# Design review: a minibinder against a Streptococcus merionis acetyltransferase

The target is an acetyltransferase from Streptococcus merionis.

Target sequence: MDFSAFSSYQVLDINDDLAIEKAYTICQSNPLYYDHCPPFVTKESLKETITYCPPDSGLENKHFFLLMEQDSPLAIVDLIESYPDPDTSLLGLFMVNASYQGQGLGSQLVEELCDFLKRSGFQRLRLGWIKGNPQAEAFWLKNAFQVIEEKESLEGHHIVVAQRIL

Starting binder sequence: GVREFLDFLKSKTVPGIKLSAYYQYIKGALDQLAKEVLAFEKAGEKEKADRLIDIAKELRRAKYAVSKQGMTEGLKELQIALAEEALAII

All structures and changes in binding described here are computed, not measured.

## Step 1: p.Tyr64Trp

Binder Tyr64, in helix 3, rests against the target's loop residues Asp85 and Pro86. The p.Tyr64Trp variant is predicted to bind more favorably than the starting design and becomes the best design so far. Tryptophan lies against Pro86. Its broader ring may cover the proline better, though the contacts alone do not explain the gain.

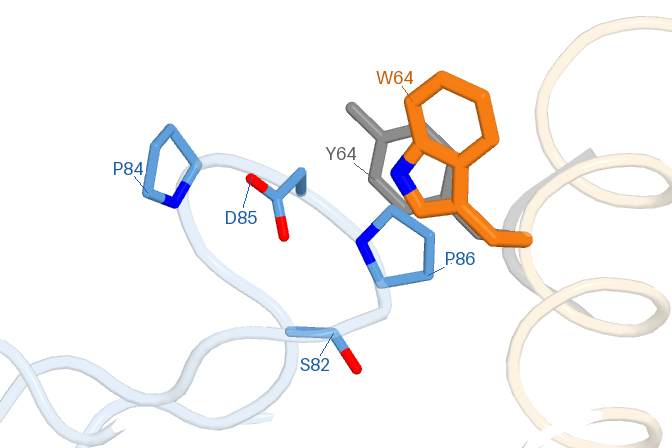
Binder p.Tyr64Trp beside target Ser82, Pro84, Asp85 and Pro86, with the old side chain gray, the new one orange and target residues blue. Here and below, any dashes link polar atoms that lie close in one sampled model; the text follows the consensus of the predictions, so the two can differ.

## Step 2: p.Tyr23Gln

Binder Tyr23, in helix 2, makes no lasting contact with the target. The complex bearing p.Tyr23Gln is predicted to be tighter, and the mutation is carried forward. Glutamine only grazes target Glu60, too little to account for the improvement.

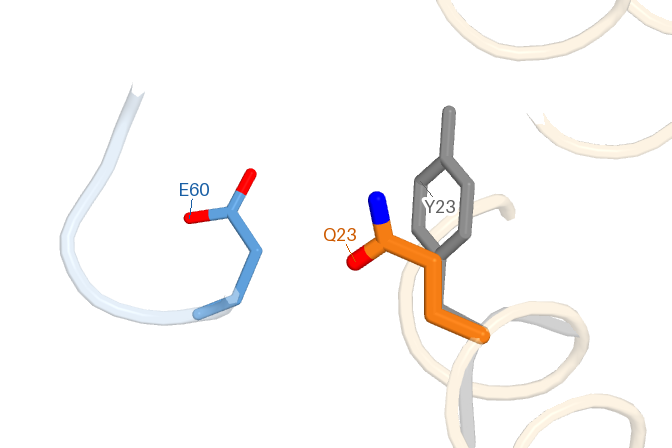
Binder p.Tyr23Gln with target Glu60.

## Step 3: p.Ala21Glu + p.Asp31Asn + p.Glu58Arg

Binder Asp31, in helix 2, touches target Met1 and hydrogen-bonds to the backbone of target Asp2, while binder Ala21 and Glu58 have no steady partners. With these mutations, the binder is expected to hold the target more loosely, so they are dropped. Asn31 keeps both interactions and also leans on Asp2, and binder Arg60 now touches Met1. Glu21 and Arg58 stay out of contact. The contacts do not explain the loss, and no single mutation can be blamed.

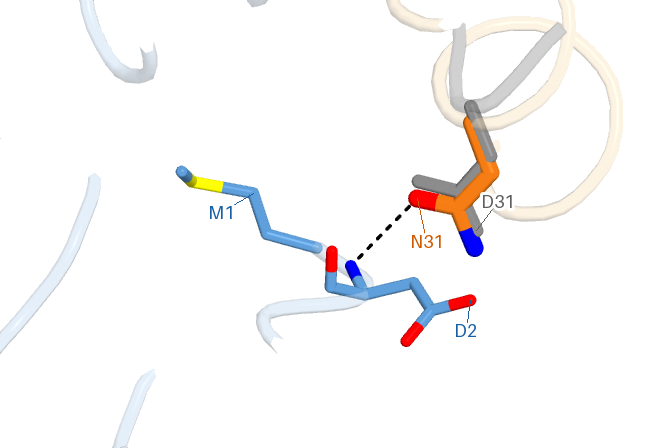
Binder p.Asp31Asn with target Met1 and Asp2.

## Step 4: p.Lys57Asp

Binder Lys57, in helix 3, lies across target Gly121 and Gln123. The p.Lys57Asp mutation renders the modelled binder far less sticky and is discarded. The variant cannot be placed reliably on the target, so its contacts are unknown. A carboxylate may be unwelcome near this surface, which includes the acidic Asp87.

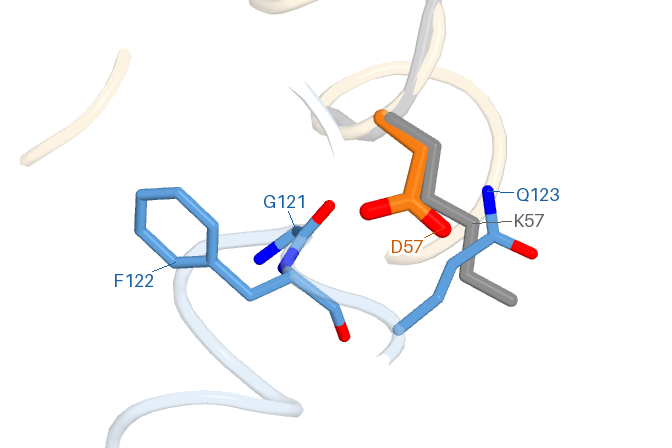
Binder p.Lys57Asp, laid onto the earlier design's pose, with target Gly121, Phe122 and Gln123.

## Step 5: p.Ala56Val

Binder Ala56, in helix 3, just brushes target Arg119, Ser120 and Gly121. The valine variant is computed to bind far less favorably than the best design so far and is set aside. Val56 presses on Ser120, binder Arg60 loses touch with Gly121, and binder Asp31 sits near the like-charged target Asp2. The extra bulk probably keeps the helix from seating closely.

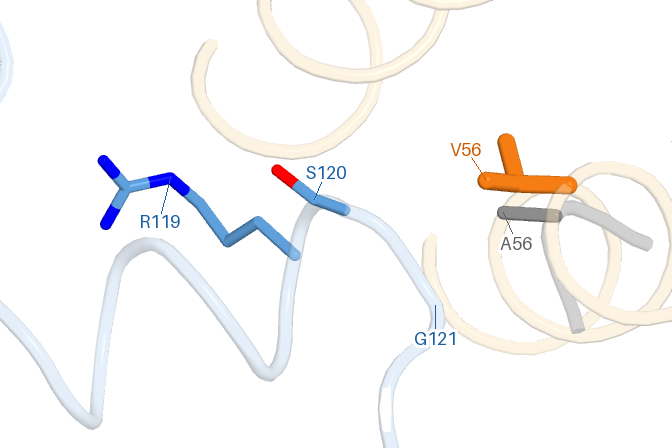
Binder p.Ala56Val with target Arg119, Ser120 and Gly121.

## Step 6: p.Pro15Glu

Binder Pro15 sits in a loop with no steady target contact. The predicted complex with p.Pro15Glu is about as tight as before, and proline stays. Glutamate finds no partner either, which probably explains why the added charge matters little.

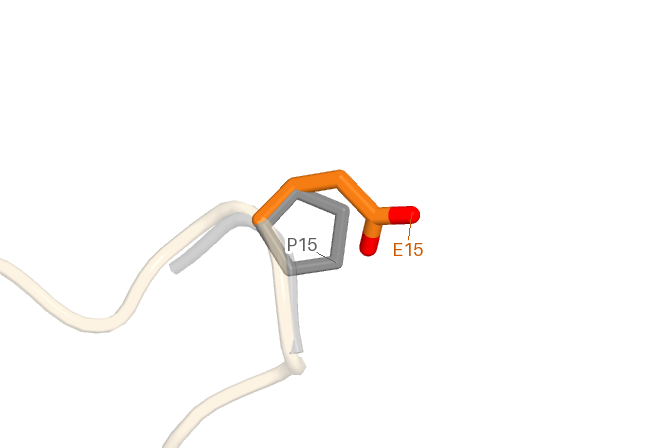
Binder p.Pro15Glu, with no target residue close enough to draw.

## Step 7: p.Lys35Glu + p.Arg61Asn + p.Lys68Arg

Binder Arg61, in helix 3, rests on target Pro86 and forms a salt bridge with target Asp87. Binder Lys35 and Lys68 skim target Asp2 and Asp56, respectively. With these mutations, the binder is predicted to bind far more loosely, and none is kept.

Asn61 stays on Pro86 but offers Asp87 only a hydrogen bond. Glu35 has no steady contact, Arg68 still skims Asp56, and binder Arg60 trades target Gly121 for Met1. Losing the salt bridge and adding negative charge toward an acidic surface are plausible causes, but neither is tested alone.

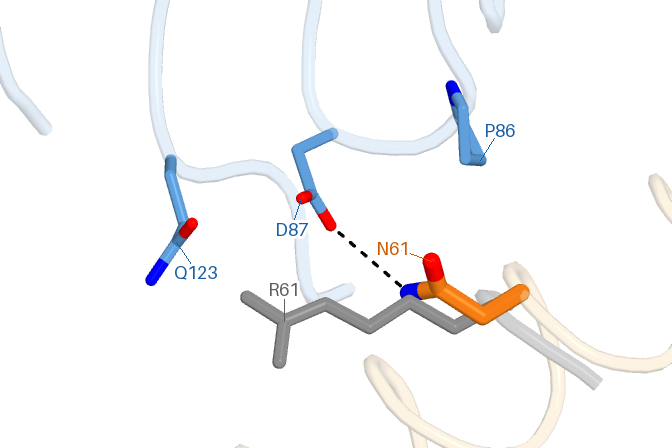
Binder p.Arg61Asn with target Pro86, Asp87 and Gln123.

## Step 8: p.Ser20Gln + p.Lys57Arg + p.Trp64Phe

Binder Ser20 has no steady partner, while Lys57 covers target Gly121 and Gln123 and Trp64 covers target Pro86. The combination leaves the modelled binder about as sticky as before and is not adopted. Gln20 makes no contact, Arg57 keeps the lysine's partners, and Phe64 meets target Asp85 and Pro86. The interface swaps preserve a positive charge and an aromatic ring, which may be why little changes.

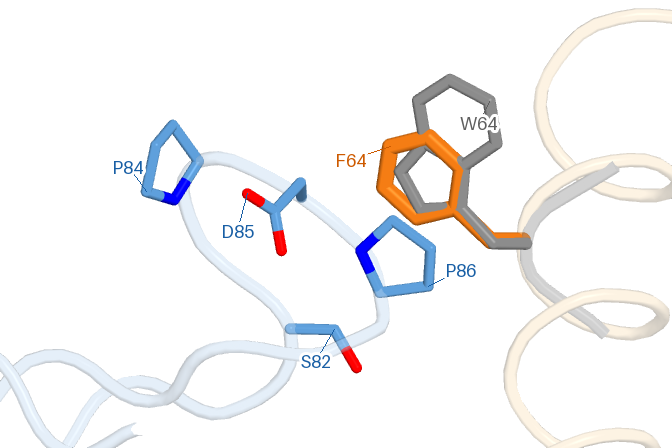
Binder p.Trp64Phe with target Ser82, Pro84, Asp85 and Pro86.

## Step 9: p.Ala34Pro + p.Lys35Pro + p.Leu78Glu

In binder helix 2, Ala34 touches target Arg119 and Lys35 grazes target Asp2. Binder Leu78, in helix 4, has no steady target contact. This variant is predicted to bind more favorably and becomes the best design so far.

Pro34 nestles against Phe116, Arg119 and Ser120 of the target helix, while Pro35 and Glu78 make no lasting contact. Binder Asp31 gains a hydrogen bond to the backbone of target Met1, and binder Arg60 lets go of target Gly121. Proline often disrupts helices, but its compact nonpolar ring may suit this patch. The gain can be credited only to the mutations together.

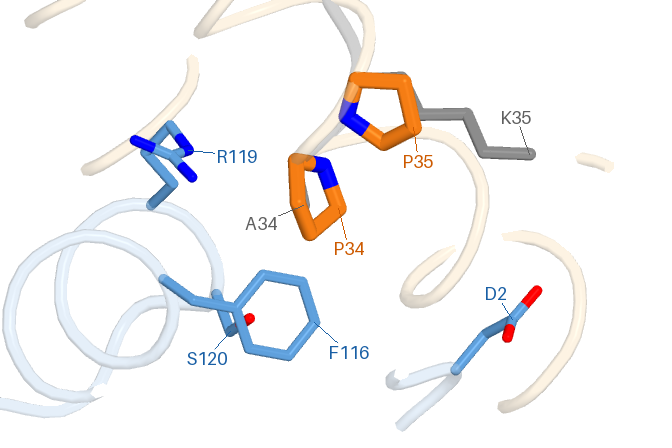
Binder p.Ala34Pro + p.Lys35Pro with target Asp2, Phe116, Arg119 and Ser120.

## Step 10: p.Lys57Ala

Binder Lys57 still spans target Gly121 and Gln123. The complex bearing p.Lys57Ala is predicted to be about as tight, and lysine is retained. Alanine reaches only Gly121. Neither length nor positive charge seems essential, suggesting that the trouble in step 4 comes from introducing aspartate rather than removing lysine.

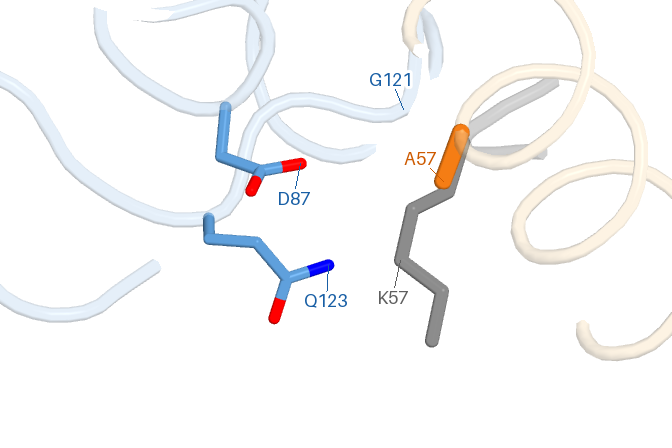
Binder p.Lys57Ala with target Asp87, Gly121 and Gln123.

## Step 11: p.Trp64Tyr

Binder Trp64 now contacts target Ser82, Asp85 and Pro86. With tyrosine restored, the binder is expected to bind much as before, and tryptophan stays. Tyr64 keeps Asp85 and Pro86 but not Ser82. The advantage of tryptophan in step 1 does not reappear, so it may depend on the surrounding sequence.

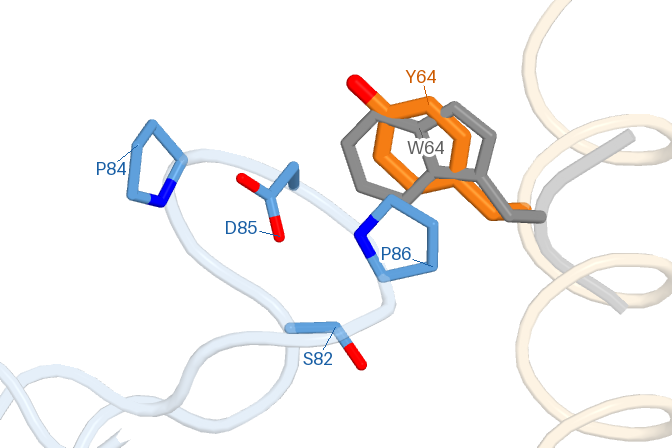
Binder p.Trp64Tyr with target Ser82, Pro84, Asp85 and Pro86.

## Step 12: p.Arg60His

Binder Arg60, in helix 3, forms a salt bridge with target Glu81, hydrogen-bonds to the backbone of target Ser120, and lies against Ser120 and Phe122. The p.Arg60His mutation makes the modelled binder about equally sticky and is not taken up. Histidine keeps the backbone bond and the Phe122 contact. The salt bridge it gives up appears dispensable.

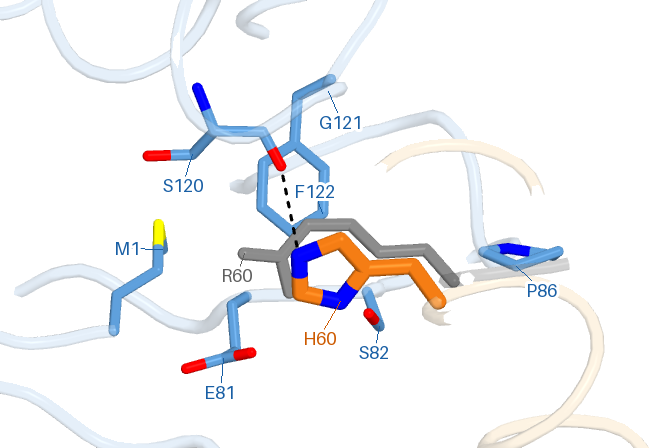
Binder p.Arg60His with target Met1, Glu81, Ser82, Pro86, Ser120, Gly121 and Phe122.

## Step 13: p.Ala56Lys

Binder Ala56 lightly touches the target from Arg119 to Gly121. The lysine variant is computed to bind far less favorably and is rejected. Lys56 pushes against Ser120. Binder Arg60 exchanges its Glu81 salt bridge for hydrogen bonds to the backbones of target Pro86 and Gly121, while binder Pro34 loses target Arg119 and binder Lys57 loses target Gln123. Since chemically unlike valine and lysine both fare badly, crowding is the likely cause.

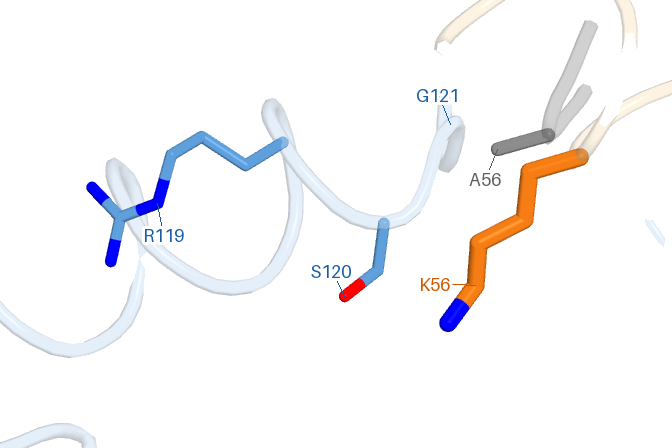
Binder p.Ala56Lys with target Arg119, Ser120 and Gly121.

## Step 14: p.Arg60Ile

Binder Arg60 engages target Glu81, Ser120 and Phe122. The predicted complex with p.Arg60Ile is little different in strength, so arginine remains. Isoleucine gives up the polar bonds and sits against target Pro86, Gly121 and Phe122. Binder Lys63 takes over the Glu81 salt bridge, and binder Lys68 hydrogen-bonds to the backbone of target Asp56. These may compensate, although contact with Phe122 is what arginine, histidine and isoleucine share.

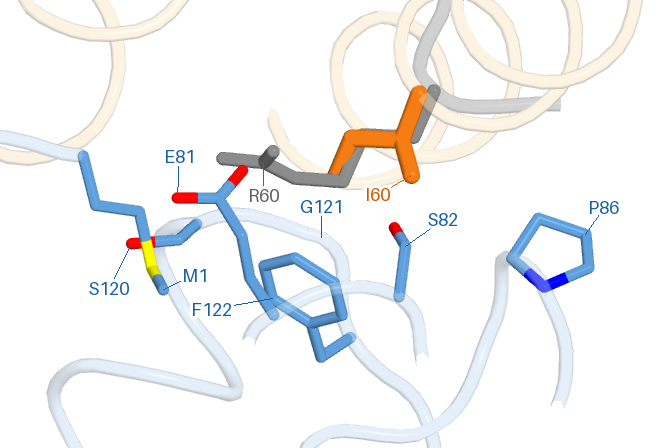
Binder p.Arg60Ile with target Met1, Glu81, Ser82, Pro86, Ser120, Gly121 and Phe122.

## Step 15: p.Trp64Phe

Binder Trp64, lying on target Ser82, Asp85 and Pro86, is now changed to phenylalanine on its own. The binder is expected to hold the target about as before, and the mutation is left out. Phe64 retains Asp85 and Pro86, suggesting that a plain aromatic ring suffices in this design.

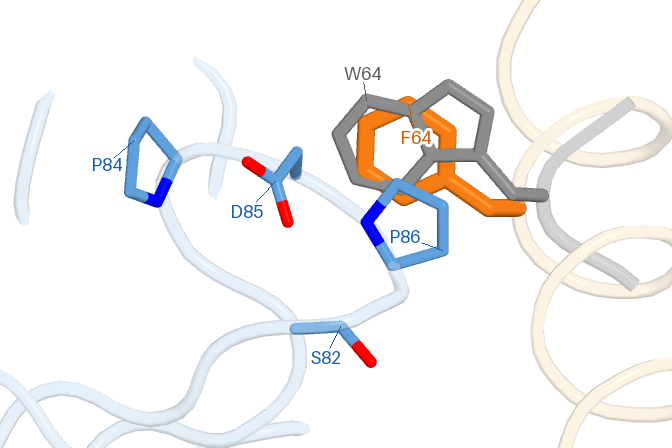
Binder p.Trp64Phe with target Ser82, Pro84, Asp85 and Pro86.

## Step 16: p.Leu38Arg

Binder Leu38, in helix 2, leans on target Arg119. The p.Leu38Arg mutation leaves predicted stickiness roughly unchanged, and leucine is kept. Arg38 still lies along Arg119, bringing like charges together, but binder Glu41 gains a salt bridge to Arg119 that may offset the repulsion.

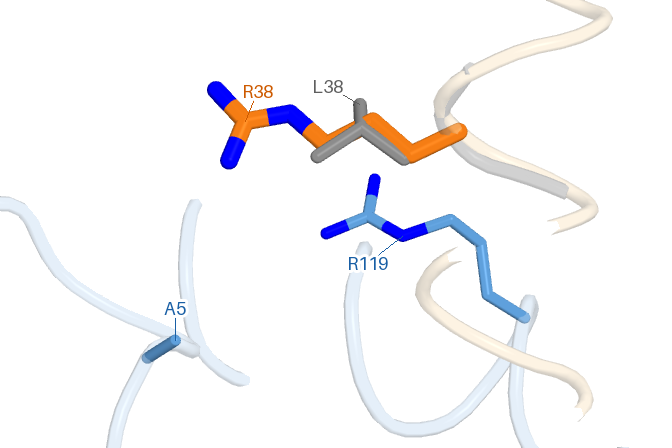
Binder p.Leu38Arg with target Ala5 and Arg119.

## The final design

The best design overall comes from step 9 and carries p.Tyr23Gln + p.Ala34Pro + p.Lys35Pro + p.Tyr64Trp + p.Leu78Glu. It is predicted to bind far better than the starting design, with a confidently modelled interface.

Final binder sequence: GVREFLDFLKSKTVPGIKLSAYQQYIKGALDQLPPEVLAFEKAGEKEKADRLIDIAKELRRAKWAVSKQGMTEGLKEEQIALAEEALAII

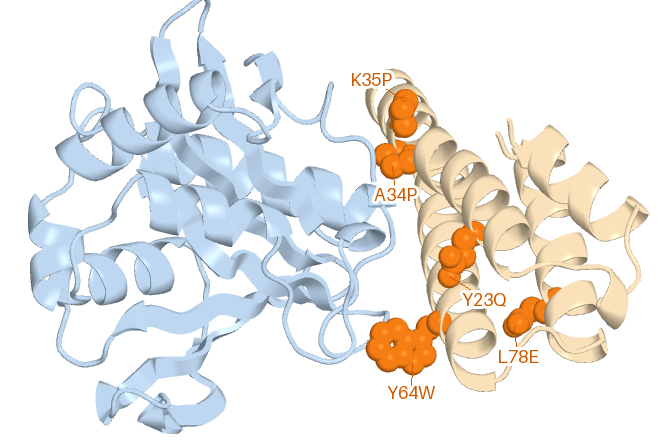
The whole final complex, with the target pale blue, the binder pale orange and side chains that differ from the start as orange spheres.

## What this target wants

The predictions favor a binder whose helices 2 and 3 fit closely around target residues Phe116 to Gln123. Binder Pro34, Val37, Leu38 and Ile53 supply nonpolar contact with target Arg119, and binder Asp31 hydrogen-bonds to the target's N-terminal backbone. Pro34 and Pro35 are supported only as part of a combination.

Along the target's Glu81 to Asp87 stretch, the models favor an aromatic ring at binder position 64 over Pro86, with tryptophan ahead of tyrosine only in the starting sequence. Binder Arg61 is worth keeping opposite Asp87, though its contribution is never isolated. Binder position 60 accepts arginine, histidine or isoleucine against target Phe122, and position 57 tolerates lysine, alanine and apparently arginine.

The clearest predicted hazards are aspartate at binder position 57 and added bulk at binder position 56, where alanine appears to leave room for target Ser120.